Q: The target is a CENP-V/GFA domain-containing protein from Gammaproteobacteria: MHQGRCLCGGVTISTTEPVRDVTACHCGMCQTWGGGPLMAVECKGAAIAIDGEENIVRWQSSAWAERAFCRVCGTHLFYRLRDSDIYEIPAGFFSDEANKRLVSQIYIDNKPGYYSFAEQTPMLTEQDIIALYSSKT

The starting binder is a nanobody: ELQLVESGGGLVQAGGSLTVSCAASGFTISSVYMGWSRQAPGKERELVAYIGSDGSTSYEDTVKGRFTISRDNAKNTLYLQMNSLKPEDTAMYYCARGLPFADRVAYWGQGTQVTVSG

Folding the sequences together gives this model.
Amino acid sequence: MHQGRCLCGGVTISTTEPVRDVTACHCGMCQTWGGGPLMAVECKGAAIAIDGEENIVRWQSSAWAERAFCRVCGTHLFYRLRDSDIYEIPAGFFSDEANKRLVSQIYIDNKPGYYSFAEQTPMLTEQDIIALYSSKT
Amino acid sequence: ELQLVESGGGLVQAGGSLTVSCAASGFTISSVYMGWSRQAPGKERELVAYIGSDGSTSYEDTVKGRFTISRDNAKNTLYLQMNSLKPEDTAMYYCARGLPFADRVAYWGQGTQVTVSG
Repeated sequence: MHQGRCLCGGVTISTTEPVRDVTACHCGMCQTWGGGPLMAVECKGAAIAIDGEENIVRWQSSAWAERAFCRVCGTHLFYRLRDSDIYEIPAGFFSDEANKRLVSQIYIDNKPGYYSFAEQTPMLTEQDIIALYSSKT
Repeated sequence: ELQLVESGGGLVQAGGSLTVSCAASGFTISSVYMGWSRQAPGKERELVAYIGSDGSTSYEDTVKGRFTISRDNAKNTLYLQMNSLKPEDTAMYYCARGLPFADRVAYWGQGTQVTVSG
């Protein structure tokens, strides 16, 4: 239903889930990886299809996660939580989707001082993330 | 409220064994990544062992084969069994929880001291 592609076209990712809600992650790893917050849409692995696996470089960024990019053009493809199989895909990867909006910010206490977003969103600290991911479903 | 309480540290002779534990409250340890970090005097903290929500484990090379991380889900408690201890294992040991998306661990207990005498 929704499809994005890297800059060279060698990797495509399709999702059946809405491409609408964007979360900004201000953590230090995201800042170093992409030069700013990771502005991402969240997709379940069961709801996505990936073509061009031969062009994907995956880096295990922690025991629980990997970060991926296209080996040809360097386009960042996703951050993936292994156990829950959740993908955080840069919002700009779905470049044709017009209805994206910033709805939340995480690790706000890690955000550098040189930028702020005008949007009024929930802003979650490191402690808020710890508490959120500690709750039972 | 969220709490991690480390215990079980002490003085042990080189070659000996010791188990440290971390009692968690306010969250379920089986639903997240957990680990043990240590900090020797004048050194940075280092993650030495972790256990994923799926039960998978990993270890730093310097402790592999000597240390075993485990958990008791009924007690919501994380363990580190340390065997064949060496003086260089002397450190404050901290229970650590993985931070999703940030790719690092968080600590919020006081730690438990392990001292290995040669």

How does it sit?

A: Every structure here, and every gain, loss or tie, is computed rather than measured. Numbering runs sequentially along each chain, with no antibody scheme. CDR3 lies across the target's strands and loops and reaches the helix spanning Glu126 to Ser134. CDR1 and CDR2 meet target loop residues Ala63, Trp64 and Asp83. This design is the first incumbent.

Q: How do Tyr33 to Arg and Ala102 to Pro together alter recognition of the target?

A: Predicted recognition worsens greatly. Tyr33 in CDR1 starts against target Ala63, Trp64 and Asp83, and Ala102 in CDR3 against target Cys27 and Tyr107. The candidate cannot be placed reliably, and neither change can be blamed alone.

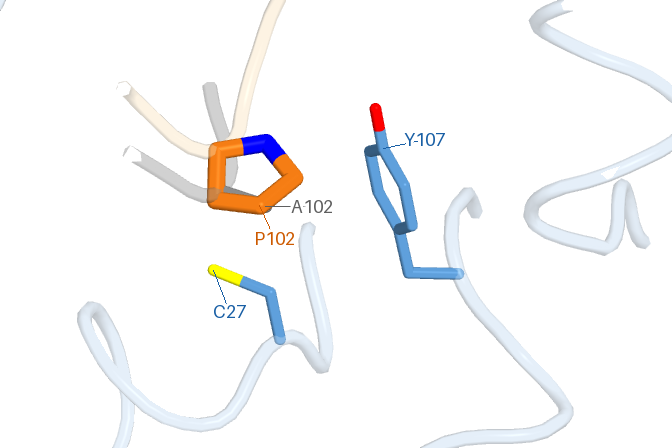
Ala102 to Pro beside target Cys27 and Tyr107, with the old side chain gray, the new orange and target residues blue. In every panel, a dashed line is a polar contact in that particular model; a bond that most other predictions lack is treated as absent in the text.

Q: Weaker or stronger: the binder with Arg97 to Leu?

A: Stronger, by prediction, and it becomes the incumbent. This CDR3 arginine hydrogen-bonds to target Ser134 and the backbone of Ile130 and Tyr133. Leucine keeps only the packing against Ile130, suggesting that a nonpolar partner suits this helix better.

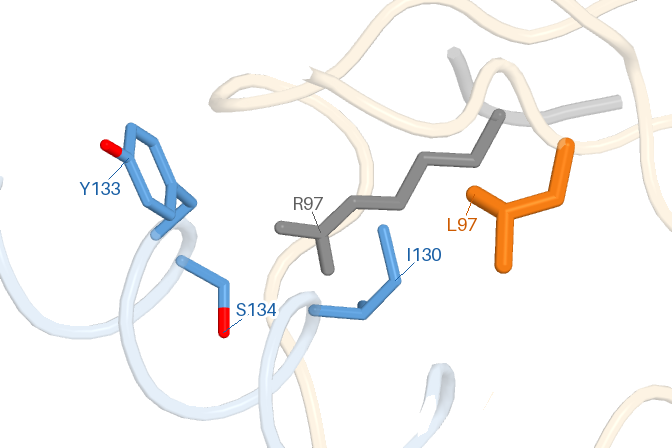
Arg97 to Leu beside target Ile130, Tyr133 and Ser134.

Q: Is the Arg104 to Thr candidate going to bind worse?

A: Yes, it is expected to. Arg104 in CDR3 hydrogen-bonds to target Asn110 and forms a salt bridge with Glu126. Short, uncharged threonine loses both and merely grazes target Trp64.

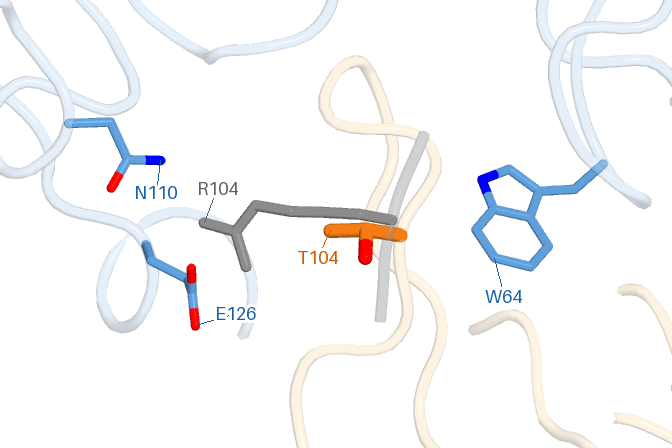
Arg104 to Thr with target Trp64, Asn110 and Glu126.

Q: Does Phe101 to Ser hurt or help?

A: It hurts predicted binding. This CDR3 ring nestles among target Tyr79, Leu81, Glu88, Ile106, Tyr107 and Tyr133. Serine retains the backbone hydrogen bonds to target Arg67 and Tyr79, so the missing packing is the likely cost.

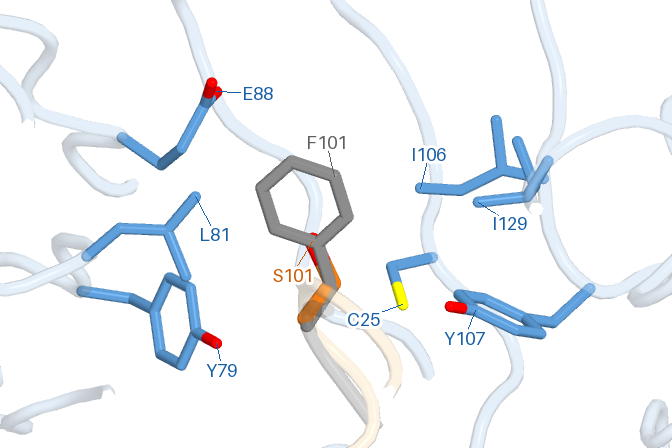
Phe101 to Ser among target Tyr79, Leu81, Glu88 and Ile106.

Q: Does Arg104 to Met strengthen the binder's hold?

A: No, modelled binding gets far weaker, with no dependable placement. Methionine is long but cannot reproduce arginine's polar bonds to target Asn110 and Glu126. The contacts do not explain why it fares worse than threonine.

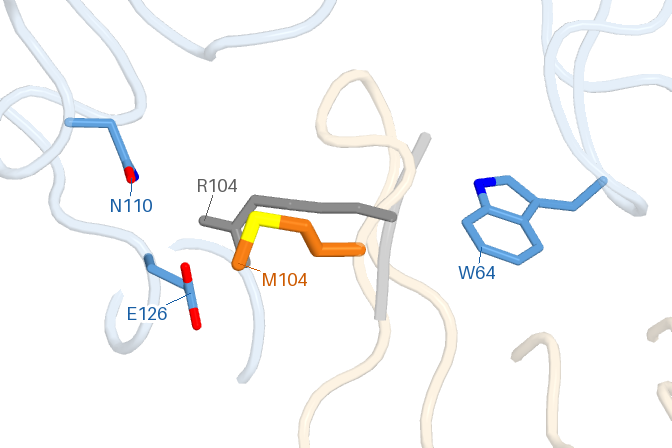
Arg104 to Met with target Trp64, Asn110 and Glu126.

Q: How should Tyr33 to Ile rank against the incumbent?

A: About level in predicted binding, so tyrosine stays. Isoleucine still rests against target Trp64 but drops the hydrogen bond to Asp83. That bond may be dispensable, or offset by new packing elsewhere, such as binder Val32 against target Tyr133.

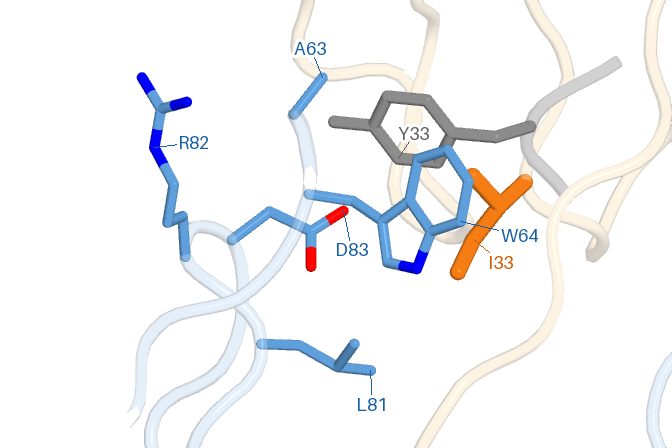
Tyr33 to Ile near target Ala63, Trp64 and Asp83.

Q: How does Phe101 to Lys alter recognition?

A: Computed recognition worsens. Lysine keeps the backbone bonds and adds a salt bridge to target Glu88, but loses contact with Leu81, Ile106, Tyr107 and Tyr133. Pairing charges apparently cannot replace a ring in this largely hydrophobic pocket.

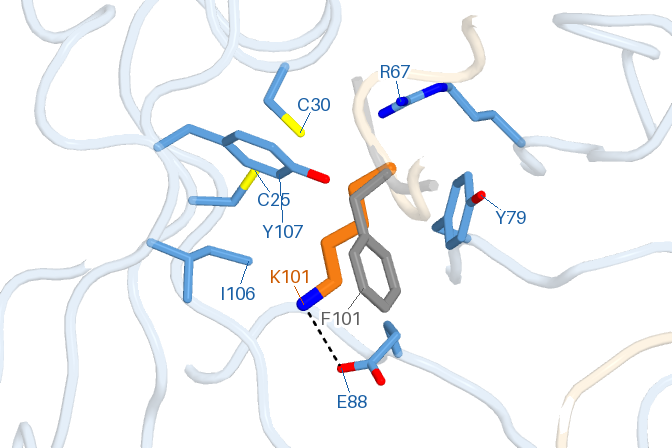
Phe101 to Lys among target Cys25, Arg67, Tyr79 and Glu88.

Q: Weaker or stronger: Asp54 to Gly with Ala102 to Ser?

A: Weaker, as modelled. Glycine removes a CDR2 negative charge near target Asp83, while serine, like alanine, touches target Cys27 and Tyr107. Hydrogen bonds from binder Ser53 to target Asp83 and binder Asp103 to target Ser62 disappear. A hydroxyl may suit position 102 poorly, but neither change is isolated.

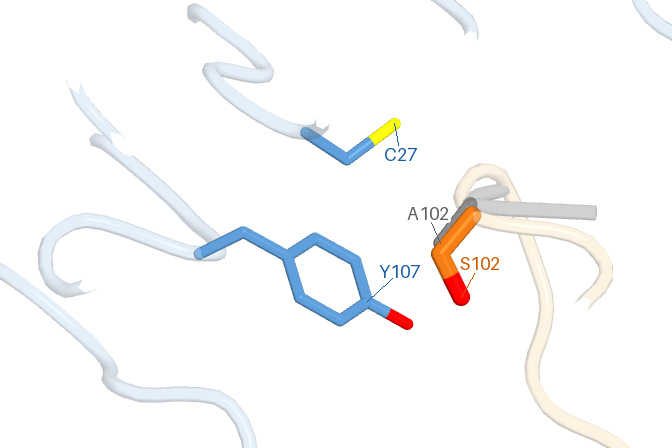
Ala102 to Ser beside target Cys27 and Tyr107.

Q: Will the Leu99 to Lys candidate bind worse?

A: Yes, far worse by prediction. Leu99 in CDR3 lies against target Tyr107, Glu126 and Ile130. Lysine leaves Ile130 and forms a salt bridge with Glu126, while binder Arg104 loses its bonds to target Glu126 and Asn110. The positive side chains may be competing for the same acid.

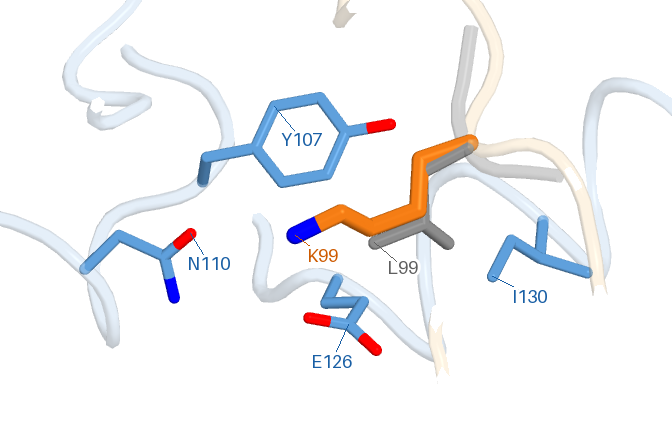
Leu99 to Lys with target Tyr107, Asn110, Glu126 and Ile130.

Q: Say whether Pro100 to Glu with Phe101 to Val hurts or helps.

A: It badly hurts computed binding, leaving no trustworthy arrangement. Pro100 in CDR3 normally fits against target Leu81, Ile129 and Tyr133. Adding charge there while shrinking the neighbouring ring plausibly spoils the hydrophobic fit, though each change's share is unknown.

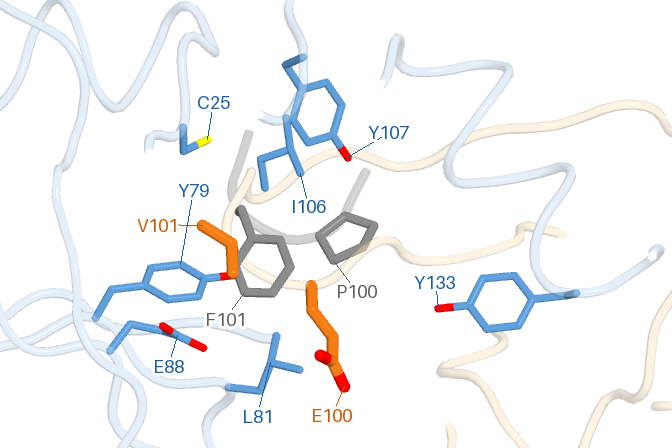
Pro100 to Glu and Phe101 to Val among target Tyr79, Leu81, Tyr107 and Tyr133.

Q: Does Asp54 to Gly with Val105 to Trp strengthen the hold?

A: Yes, predicted binding strengthens, and both changes join Leu97 in the incumbent. Tryptophan in CDR3 settles against target Trp64, which the outgoing valine only brushes, and binder Asp103 gains a hydrogen bond to Trp64. Glycine may relieve repulsion from target Asp83. Either or both could contribute, although glycine also appears in the weaker Ser102 candidate.

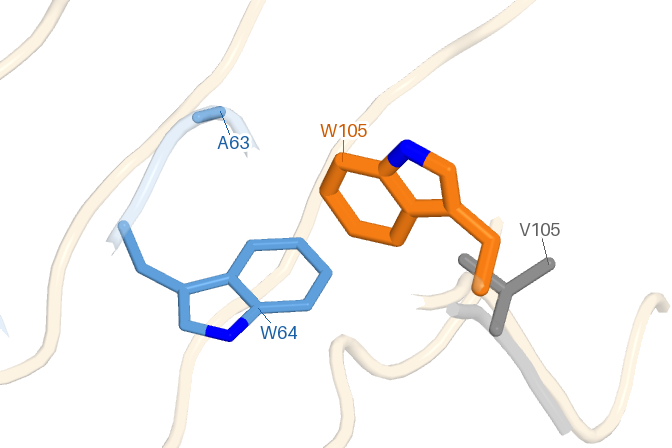
Val105 to Trp beside target Ala63 and Trp64.

Q: Where does Asp103 to Leu with binder Tyr107 to Thr rank?

A: Far below the incumbent in predicted binding, with its position uncertain. Asp103 in CDR3 forms a salt bridge with target Arg67 and hydrogen-bonds to Ser61, Ser62, Trp64 and Tyr79, which a leucine side chain cannot do. The incumbent's own Tyr107 contacts target Glu126 and Ile130, so replacing it may also matter.

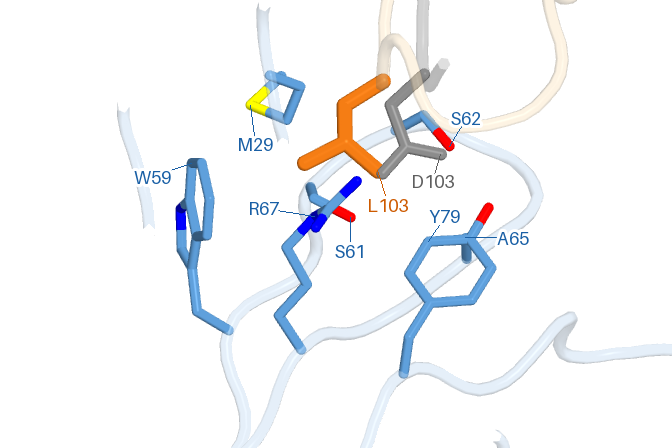
Asp103 to Leu, laid onto the incumbent's pose, near target Ser61, Ser62, Arg67 and Tyr79.

Q: What does Tyr50 to Ile do to recognition?

A: Recognition is predicted to worsen. This CDR2 tyrosine spans target Ala63 and Trp64, whereas isoleucine reaches only Ala63. The broader ring probably covers that loop better.

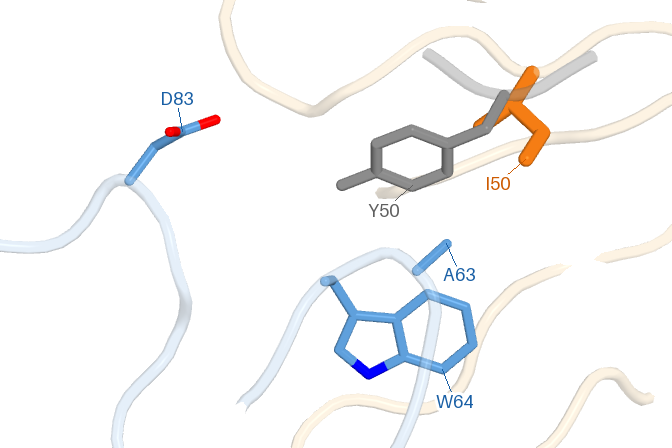
Tyr50 to Ile near target Ala63, Trp64 and Asp83.

Q: Weaker or stronger: Gly52 to Thr with Asp103 to Tyr?

A: Much weaker, as computed, and no convincing complex emerges. Gly52 in CDR2 scarcely meets target Asp83, and threonine adds bulk there. Tyrosine removes the charge facing target Arg67 and may crowd that polar site, but the effects cannot be separated.

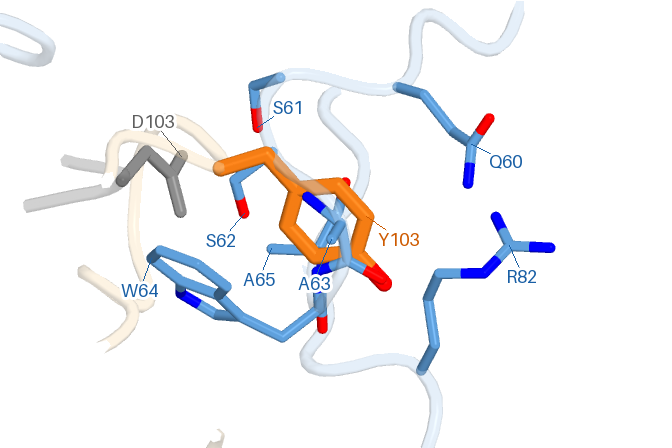
Asp103 to Tyr, laid onto the incumbent's pose, near target Ser61, Ser62 and Trp64.

Q: Is Leu97 to Val going to make binding worse?

A: No, it is expected to improve, and this candidate becomes the incumbent. Both side chains touch target Ile130. With valine, binder framework Trp108 regains contact with Ile130, while binder Tyr107 lets go of target Glu126 and Ile130. The smaller residue may let its neighbours settle differently against the helix.

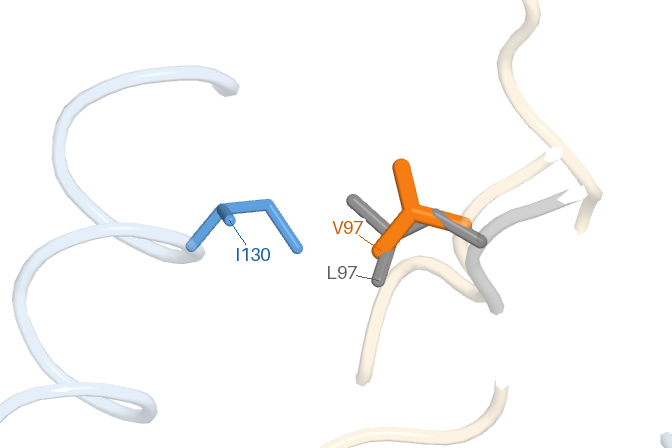
Leu97 to Val beside target Ile130.

Q: Does Asp103 to Trp with Trp105 to Leu hurt or help?

A: It hurts severely in the prediction, which gives no reliable binding geometry. The changes remove both the acid paired with target Arg67 and the ring lying against target Trp64. Either loss could contribute.

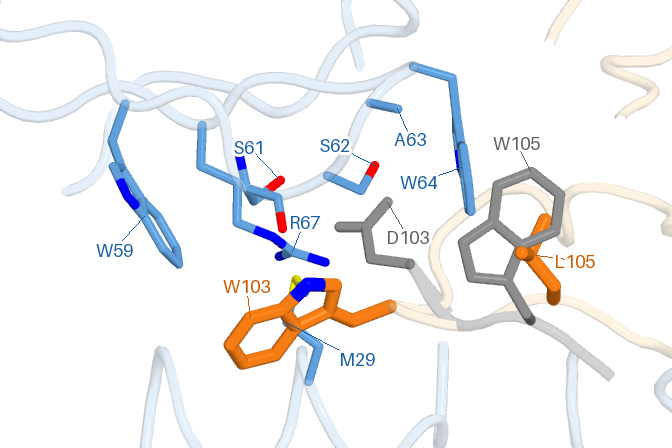
Asp103 to Trp and Trp105 to Leu near target Ser61, Ser62, Trp64 and Arg67.

Q: Which design ranks highest overall?

A: The one carrying Asp54 to Gly, Arg97 to Val and Val105 to Trp, predicted to bind far better than the start: ELQLVESGGGLVQAGGSLTVSCAASGFTISSVYMGWSRQAPGKERELVAYIGSGGSTSYEDTVKGRFTISRDNAKNTLYLQMNSLKPEDTAMYYCAVGLPFADRWAYWGQGTQVTVSG

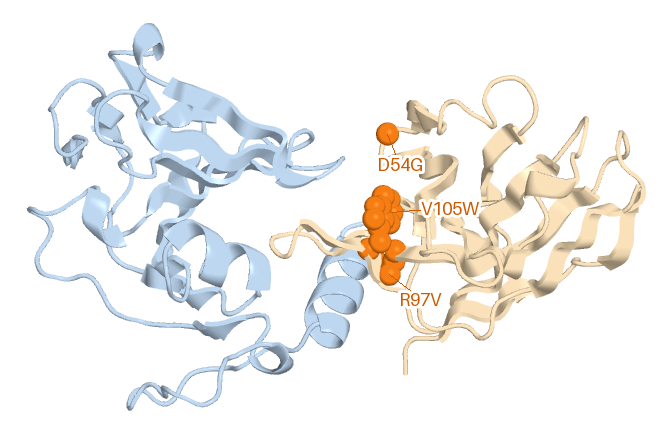
The final complex, with the target pale blue, the binder pale orange and side chains differing from the start as orange spheres.

Q: What does this target want from a binder?

A: The predictions favor an interface carried by CDR3. Single changes support phenylalanine at 101 for the hydrophobic pocket, leucine at 99 and a compact nonpolar residue at 97 against target Ile130, and arginine at 104 for target Asn110 and Glu126. In CDR2, tyrosine at 50 beats isoleucine, while CDR1 position 33 accepts either.

Less certainly, since the evidence comes from paired changes, they favor aspartate at 103 facing target Arg67, proline at 100, alanine at 102, tryptophan at 105 against target Trp64, and glycine at 54 near target Asp83. They argue against bulky uncharged residues at 103, removing the charge at 104, and trading hydrophobic packing at 99 or 101 for a new salt bridge.